Biochemist: The target is a YqcC family protein from Sedimenticola, possibly a single domain of it.

Target sequence: MGRRNEVDRLVQEMEHEMRLLGIWSSIPPSAEALASEFPFCYDTLQFDQWLQWVFLPRIHAVLDAGAALPAASDIAPLAEVWFIEQEMAQEAARLVGLIRRFDQVISGQ

Starting minibinder: MTRKELIEIIKEIFVAIWEYIEQGEDDLSEKEKKELQEEIEELKKIEREALKELKEVVKKEKQ

Predicted complex (target, then binder):
């Protein structure tokens, strides 16, 4: 399976898991929050908001345009911490696994 | 270390690694790229150790 096809599958499965967990929202963050590109984790967006409204759309756009995938990715540790803070570590284990696999695929592992 | 302290360490390491990734490598020499990668790998190692310890602390708290 091609690397881009696996990334496409992973991001689709991430959305699916977020919906199952009840953290996929129909209410976007404020325009002010979305205008702050960096860093998401302490600034204006919670991790789940950043994943849904910044990360996933960016990857979809890259795939749709046939553009180069990111050179590196290290999202999984922050995801684990965030779900520990939310008391959802067990429930989110599959989603965290998908994010870890994404990090591995991007890093050429 | 406490749960809160471990979470702070992991978050600080994430921010440091994120900043390296977002700055990119376009203006870096091959030597500088290698040094950056080594720094990132060392940070990841500390991050993974802190995360492992956090999981043990949380597990004990739930007993």
């Amino acid at each position: 399976m091609g690397r881009r096809n696996e990334v496409d599958r992973l991001v689709q499965e991430m959305e699916h898991e977020m919906r199952l967990l009840g953290i996929w929202s129909s209410i976007p963050p404020s325009a002010e929050a979305l205008a702050s590109e960096f860093p998401f984790c302490y600034d204006t967006l919670q991790f789940d908001q950043w994943l849904q409204w910044v990360f996933l759309p960016r990857i979809h756009a890259v795939l749709d345009a046939g553009a180069a995938l990111p050179a590196a990715s290290d999202i999984a540790p922050l995801a684990e911490v965030w779900f520990i803070e939310q008391e959802m570590a067990q429930e989110a284990a599959r989603l965290v696994g998908l994010i870890r696999r994404f990090d591995q695929v991007i890093s050429g592992q | 270390m406490t749960r809160k302290e471990l979470i702070e360490i992991i978050k600080e390491i994430f921010v440091a690694i994120w900043e390296y990734i977002e700055q990119g490598e376009d203006d870096l020499s091959e030597k500088e790229k290698k040094e950056l990668q080594e720094e990132i790998e060392e940070l990841k190692k500390i991050e993974r150790e802190a995360l492992k310890e956090l999981k043990e602390v949380v597990k004990k708290e739930k007993q």

Structural biologist: All structures and outcomes here are computed predictions, plausible but never checked by measurement.

Biochemist: What happens when the binder's Lys55 changes to Pro?

Structural biologist: The variant ranks far worse. Lys55, in the second helix, forms a salt bridge with the target's Glu80, and with proline the binder can no longer be placed reliably. Proline removes the charge and lacks the backbone NH a helix needs, so it probably disturbs the helix too. The starting design remains the current lead.

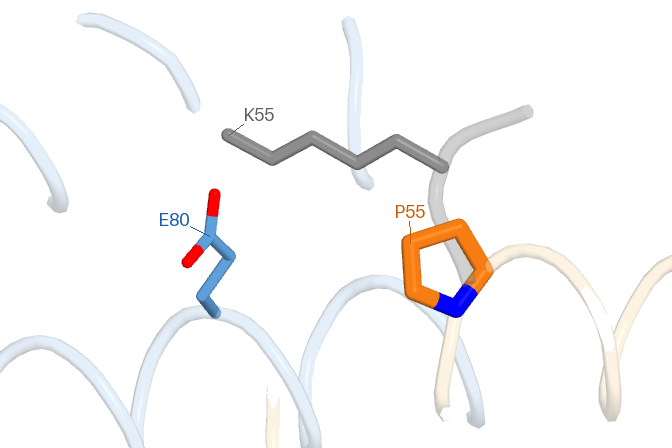
Lys55 to Pro beside the target's Glu80, with the old side chain gray, the new one orange and target residues blue. Here and below, any dashes link polar atoms that lie close in one sampled model; the discussion ignores those that don't recur across predictions.

Biochemist: What about Ile21 to Met, in the first helix?

Structural biologist: This ranks better and becomes the current lead. Isoleucine rests on the target's Ala72, while methionine also reaches Pro70, Ser73 and Ile75. Its longer, flexible chain seems to suit that surface. The binder's loop engages as well: Gln23 and Glu25 form backbone hydrogen bonds with the target's Ala71 and Leu69, respectively, and Glu25 pairs with the target's Arg3. Those gains may outweigh a lost salt bridge between binder Lys11 and target Glu85.

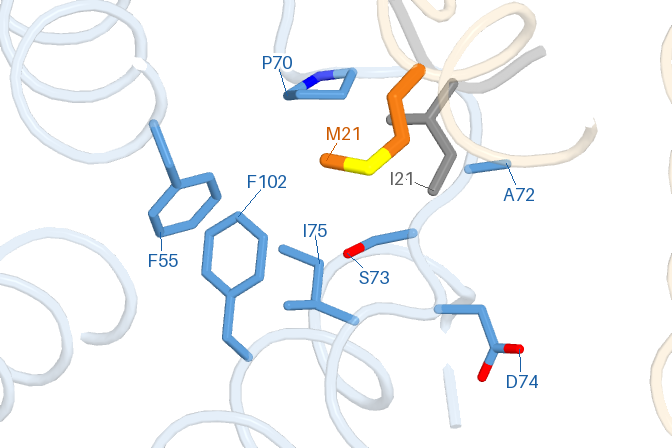
Ile21 to Met near the target's Pro70, Ala72, Ser73 and Ile75, with the old binder laid onto the new pose.

Biochemist: And Asp26 to Trp, in that loop?

Structural biologist: It underperforms the current lead in silico. Aspartate lies against the target's Ala68, but tryptophan finds no lasting partner. The loop also loses both backbone hydrogen bonds and the salt bridge to the target's Arg3, which suggests the bulky ring unsettles it. Asp26 stays.

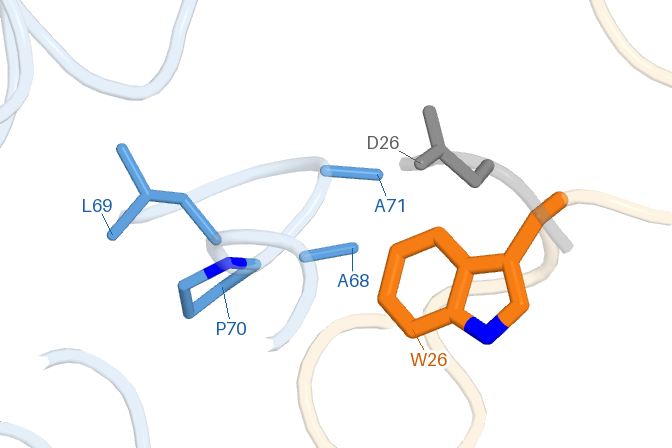
Asp26 to Trp alongside the target's Ala68, Leu69, Pro70 and Ala71.

Biochemist: How does Leu54 to Tyr, in the second helix, fare?

Structural biologist: It outperforms the current lead in silico and replaces it. Leucine touches only the target's Val81. Tyrosine spreads across Val81, Ile84 and Glu85 and hydrogen-bonds to Glu85, so a broad ring plausibly covers this helical face more fully. Elsewhere, the binder's Ile17 and Ile40 gain contacts with the target's Ser73 and Ala72.

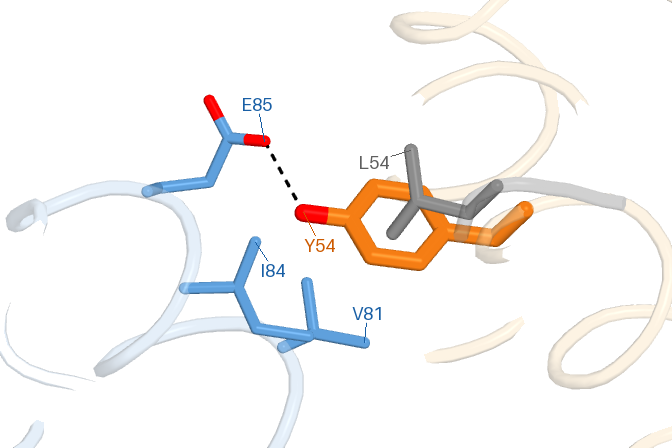
Leu54 to Tyr with the target's Val81, Ile84 and Glu85.

Biochemist: Back in the binder's loop, what does Gln23 to Thr do?

Structural biologist: The ranking is about the same, so Gln23 stays. Both residues bond to the target's Ala71 through the backbone, which probably explains the tolerance. The binder gains a contact at Leu36 and loses contacts at Glu19 and Met21, with no clear net effect.

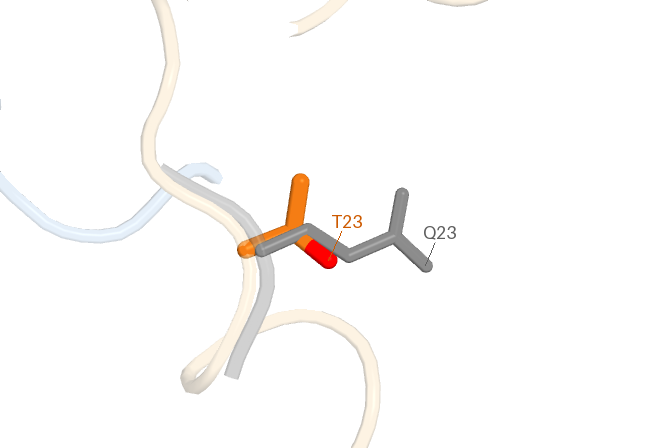
Gln23 to Thr, with no target residue close enough to be drawn.

Biochemist: And Val15 to Asn, in the first helix?

Structural biologist: It ranks level with the current lead and is not adopted. Valine meets the target's Pro39, and asparagine meets both Pro39 and Phe40. This spot beside a target loop seems to accept polar and nonpolar side chains alike.

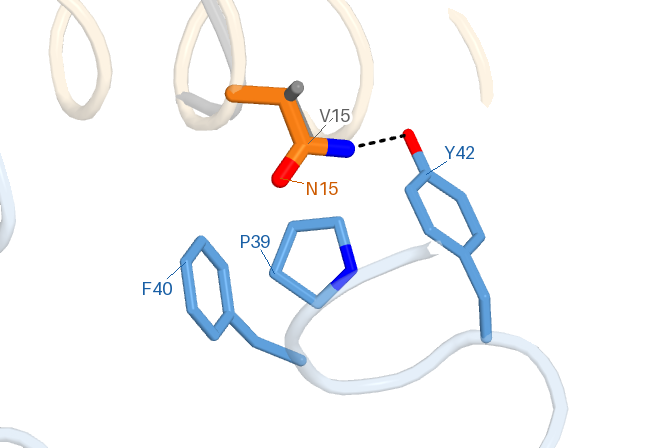
Val15 to Asn near the target's Pro39, Phe40 and Tyr42.

Biochemist: Suppose Val15 to Asn comes together with Trp18 to Met and Leu36 to Met?

Structural biologist: That variant ranks better, and all three changes enter the current lead. In the first helix, position 15 shifts from the target's Pro39 to Tyr42, and Met18 keeps tryptophan's contact with Trp50 while adding Ser73, Asp74 and Ile75. In the second helix, Met36 settles against the target's Ala71, which leucine only grazed. The binder's Ile17 and Met21 give up some contacts around target Ala72 and Ser73.

Asn15 made no difference alone, so the flexible methionines may be filling the interface better, but neither can be credited separately.

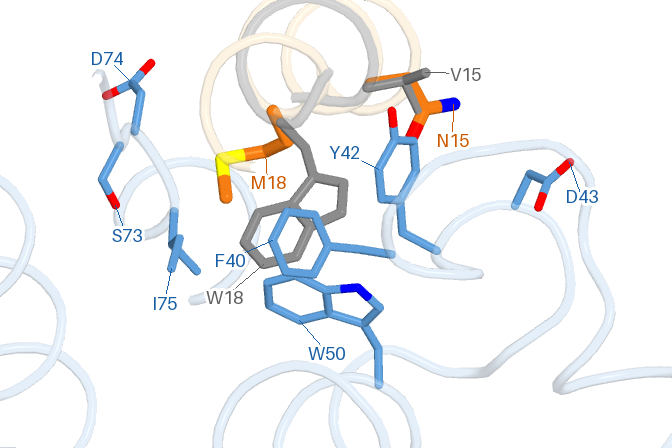
Trp18 to Met and Val15 to Asn near the target's Tyr42, Trp50, Ser73, Asp74 and Ile75.

Biochemist: What about Met21 to Trp, Glu22 to Phe and Gly24 to Ile together?

Structural biologist: The combination ranks worse and is dropped. In the current lead, Met21 sits against the target's Phe55, Pro70 and Phe102. Tryptophan keeps these, adds Phe40, Arg58 and Ile59, and hydrogen-bonds to the Ala72 backbone. Phe22 reaches the target's Phe40, whereas glutamate only skimmed Pro39 and Arg58. Ile24, like glycine, stays marginal.

Yet the binder's loop loses both backbone hydrogen bonds. Added bulk at the helix end, or the loss of glycine's flexibility, may displace it, though no single change can be blamed.

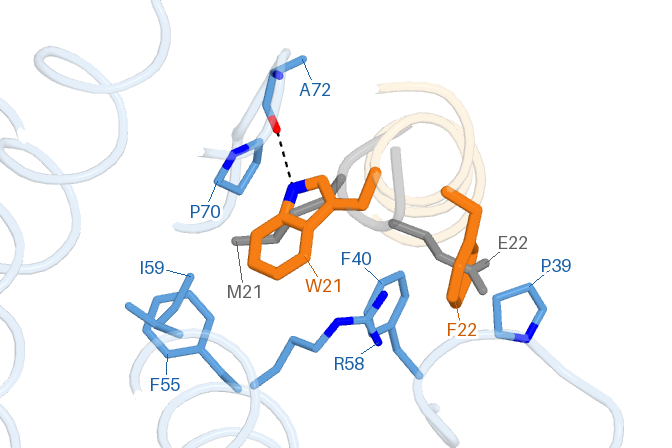
Met21 to Trp and Glu22 to Phe among the target's Phe40, Phe55, Arg58, Ile59, Pro70 and Ala72.

Biochemist: What does the binder's Tyr54 to Phe do?

Structural biologist: It ranks about the same, and Tyr54 stays. Phenylalanine covers the target's Val81, Ile84 and Glu85 without the hydrogen bond, and the binder's Lys55 gains contact with target Glu80 and Ile84. The ring therefore seems to matter more than the hydroxyl.

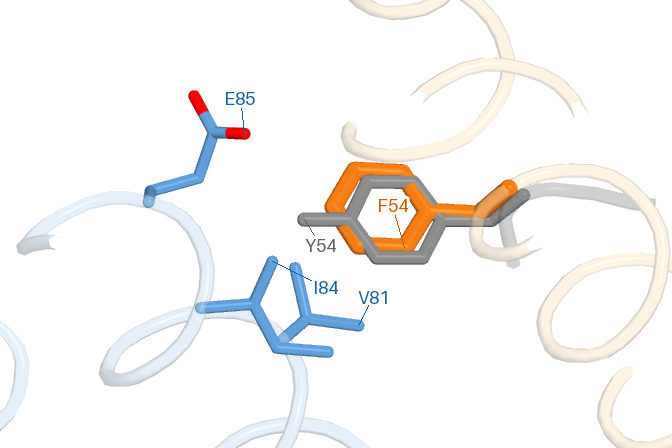
Tyr54 to Phe against the target's Val81, Ile84 and Glu85.

Biochemist: And Glu19 to Thr, in the first helix?

Structural biologist: The ranking hardly moves, so the current lead holds. Glutamate leans on the target's Pro39, which the shorter threonine only brushes. That contact apparently contributes little.

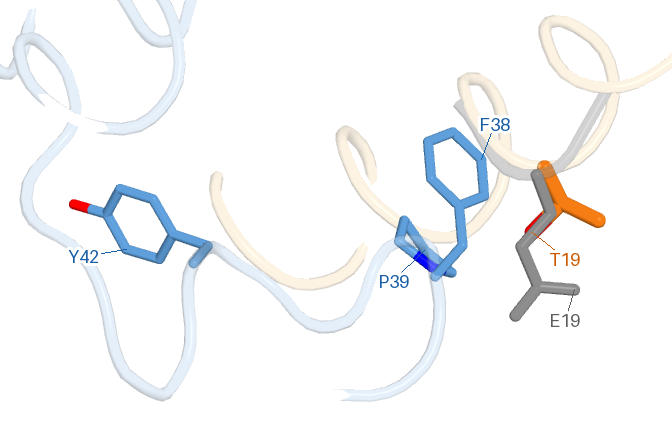
Edited position Glu19 to Thr near the target's Phe38, Pro39 and Tyr42.

Biochemist: What if the binder's Tyr54 goes back to Leu?

Structural biologist: In silico, that underperforms the current lead. Leucine keeps the target's Val81 but loses Ile84 and Glu85, and a new contact from binder Lys55 to Ile84 does not compensate. Since phenylalanine holds its own here, the likely cost is the missing aromatic surface. Tyr54 is kept.

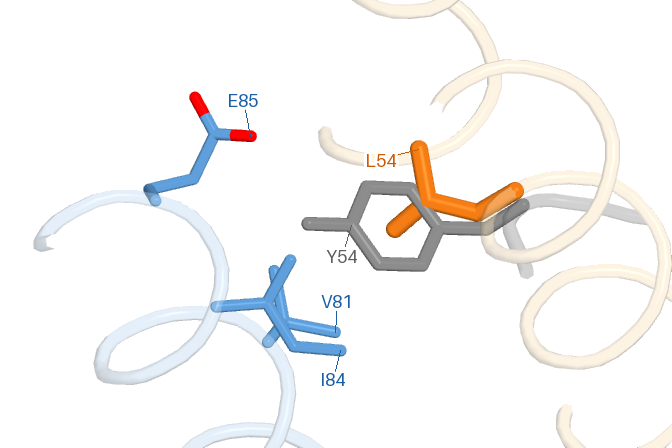
Tyr54 to Leu beside the target's Val81, Ile84 and Glu85.

Biochemist: How about Asn15 to Thr, in the first helix?

Structural biologist: It ranks on a par with the current lead, which stands. Threonine gives up the target's Tyr42 and only just reaches Phe40, while binder Lys55 gains contact with target Glu80. The Tyr42 contact looks dispensable.

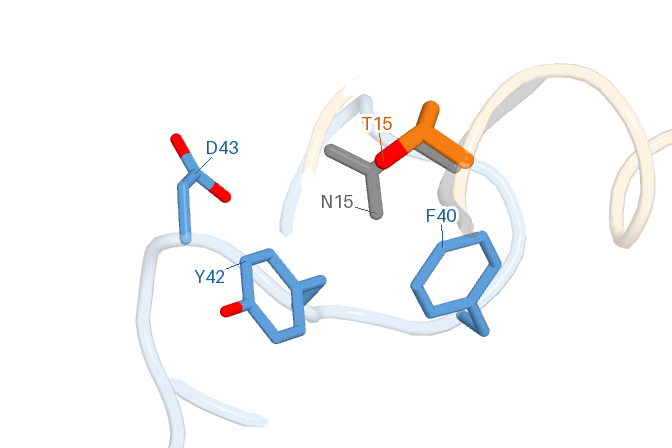
Asn15 to Thr near the target's Phe40, Tyr42 and Asp43.

Biochemist: Now take Phe14 to Lys, Asn15 to Phe and Glu25 to Tyr together.

Structural biologist: This variant ranks far worse and is discarded. Phe14, in the first helix, nestles among the target's Trp50, Ile75 and Leu78. Lysine loses Ile75 and brings a charge into that hydrophobic patch. Phe15 leaves the target's Tyr42 without finding a stable replacement. In the loop, Tyr25 touches the target's Ala71 but forfeits the Arg3 salt bridge and the Leu69 backbone bond.

The binder's Met18 and Ile10 also lose contacts, despite small gains elsewhere. The misplaced charge and the loosened loop are both plausible causes, but they cannot be separated.

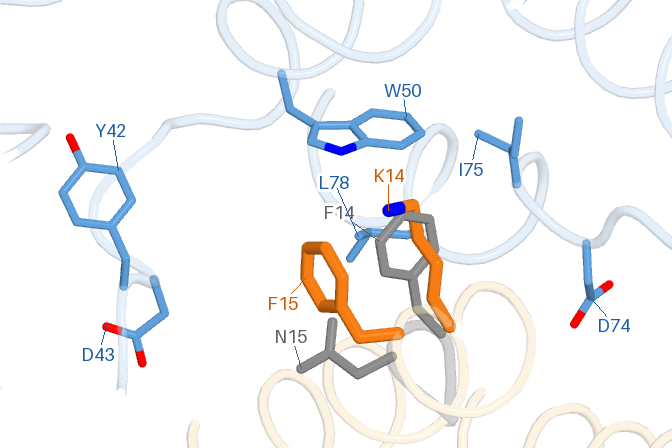
Phe14 to Lys and Asn15 to Phe near the target's Tyr42, Trp50, Ile75 and Leu78.

Biochemist: What comes of Ile17 to Val, in the first helix?

Structural biologist: The two rank alike, and Ile17 stays. Valine keeps the target's Asp74 and adds Ser73. The binder's Met18 lets go of target Ser73 and Ile75, while Met21 picks up Ile75, so the contacts seem mostly to be redistributed.

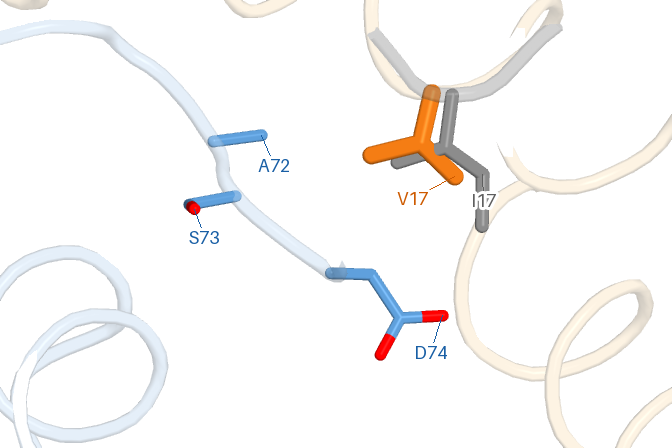
Ile17 to Val beside the target's Ala72, Ser73 and Asp74.

Biochemist: And Glu22 to Met, at the end of that helix?

Structural biologist: There is no real difference in rank, and the change is not kept. Methionine lies against the target's Pro39 and Arg58, which glutamate only skims. Closer contact at this apparently peripheral site brings no predicted benefit.

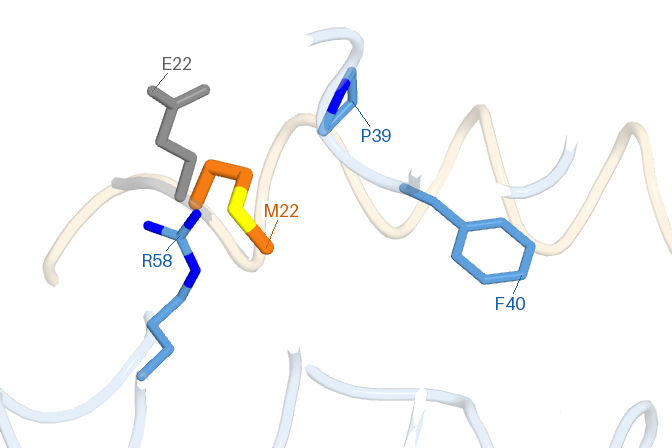
Glu22 to Met near the target's Pro39, Phe40 and Arg58.

Biochemist: What about the binder's Glu22 to Pro?

Structural biologist: This too ranks about the same, leaving Glu22 in place. Proline retains only a faint contact with the target's Arg58, and binder Met21 gains target Ile59. Unlike position 55, this site is where a helix gives way to a loop, which may be why proline is tolerated.

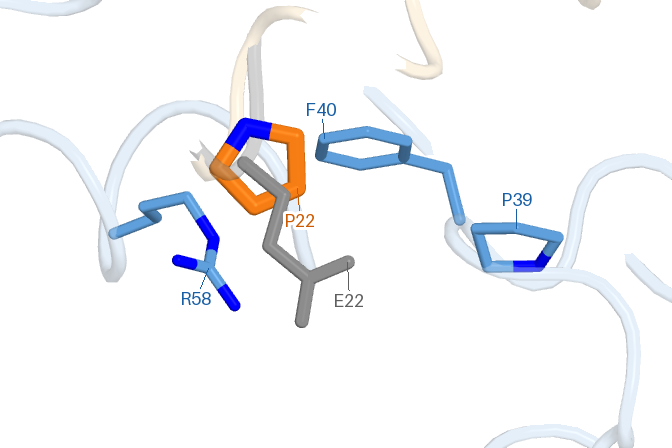
Glu22 to Pro near the target's Pro39, Phe40 and Arg58.

Biochemist: And Glu22 to Pro combined with Ile10 to Met and Leu28 to Ser?

Structural biologist: Together they rank worse, so none is carried forward. In the first helix, Met10 keeps the target's Val81 but trades Leu78 for Pro77. Pro22 loses glutamate's light contacts, and Ser28, in the loop, loses leucine's slight touch on the target's Ala71. Although binder Glu25 gains target Ala68, the loop's backbone bonds and its salt bridge to target Arg3 disappear. Proline alone was tolerated, so the cause probably lies in the other changes or in the combination.

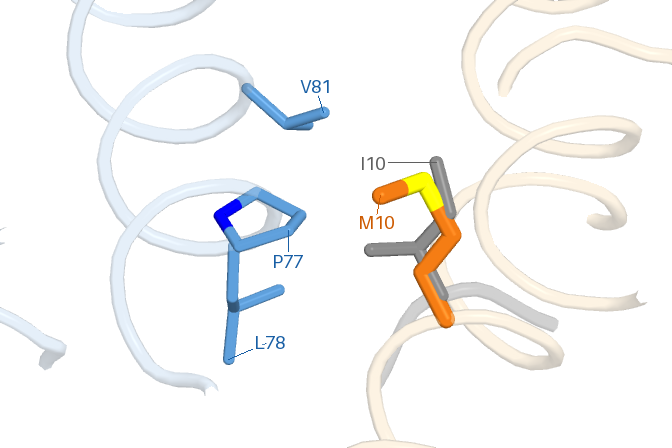
Ile10 to Met with the target's Pro77, Leu78 and Val81.

Biochemist: How does the binder's Gln23 to Thr fare in the current lead?

Structural biologist: Again it ranks about level, and Gln23 stays. The backbone hydrogen bond to the target's Ala71 persists, consistent with the main chain doing the work here.

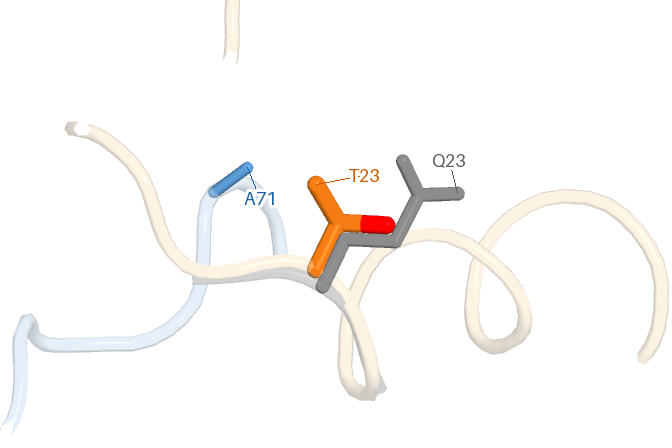
Gln23 to Thr beside the target's Ala71.

Biochemist: And Asn15 to Ile, in the first helix?

Structural biologist: The ranking is essentially unchanged, so Asn15 remains. Isoleucine meets the target's Tyr42 just as asparagine does. The binder's Met18 and Glu22 gain target Phe40, and Met21 gains Ile75, while Met18 loses Ser73 and Ile75. Polarity at position 15 again seems unimportant.

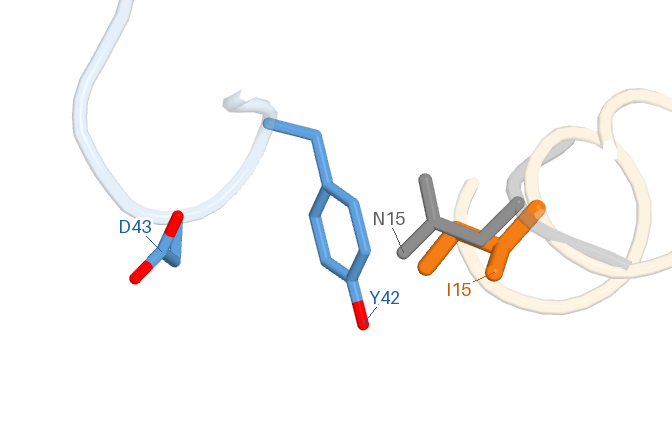
Asn15 to Ile near the target's Tyr42 and Asp43.

Biochemist: Which design comes out best overall?

Structural biologist: The one carrying Val15 to Asn, Trp18 to Met, Ile21 to Met, Leu36 to Met and Leu54 to Tyr. It ranks far better than the start, and its interface is predicted with confidence.

Final sequence: MTRKELIEIIKEIFNAIMEYMEQGEDDLSEKEKKEMQEEIEELKKIEREALKEYKEVVKKEKQ

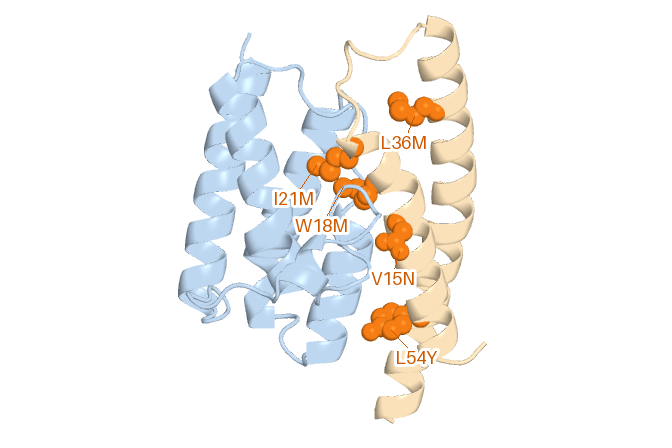
The whole final complex, with the target pale blue, the binder pale orange and side chains that differ from the start shown as orange spheres.

Biochemist: So what does this target want from a binder?

Structural biologist: The predictions favor a hydrophobic face on the first helix. Binder Ile7 and Ile10 cover the target's Val81, Phe14 and Met18 meet Trp50 and Ile75, and Met21 reaches Phe55, Pro70 and Phe102. Methionine over isoleucine at 21 has direct support, whereas Met18, and Met36 against the target's Ala71, are supported only as part of a group.

On the second helix, they favor an aromatic ring at 54, either tyrosine or phenylalanine, over the target's Val81, Ile84 and Glu85, with Lys55 paired to target Glu80. The binder's loop should keep its backbone bonds to the target's Leu69 and Ala71, with an acidic residue at 25 facing target Arg3. Binder positions 15, 17, 19, 22 and 23 tolerate the single changes tried.

The predictions argue against proline at 55, leucine at 54, tryptophan at 26 and, less certainly, a charge at 14 or combined bulky changes at 21, 22 and 24. Extra side-chain contacts do not appear to make up for pulling the loop off the target.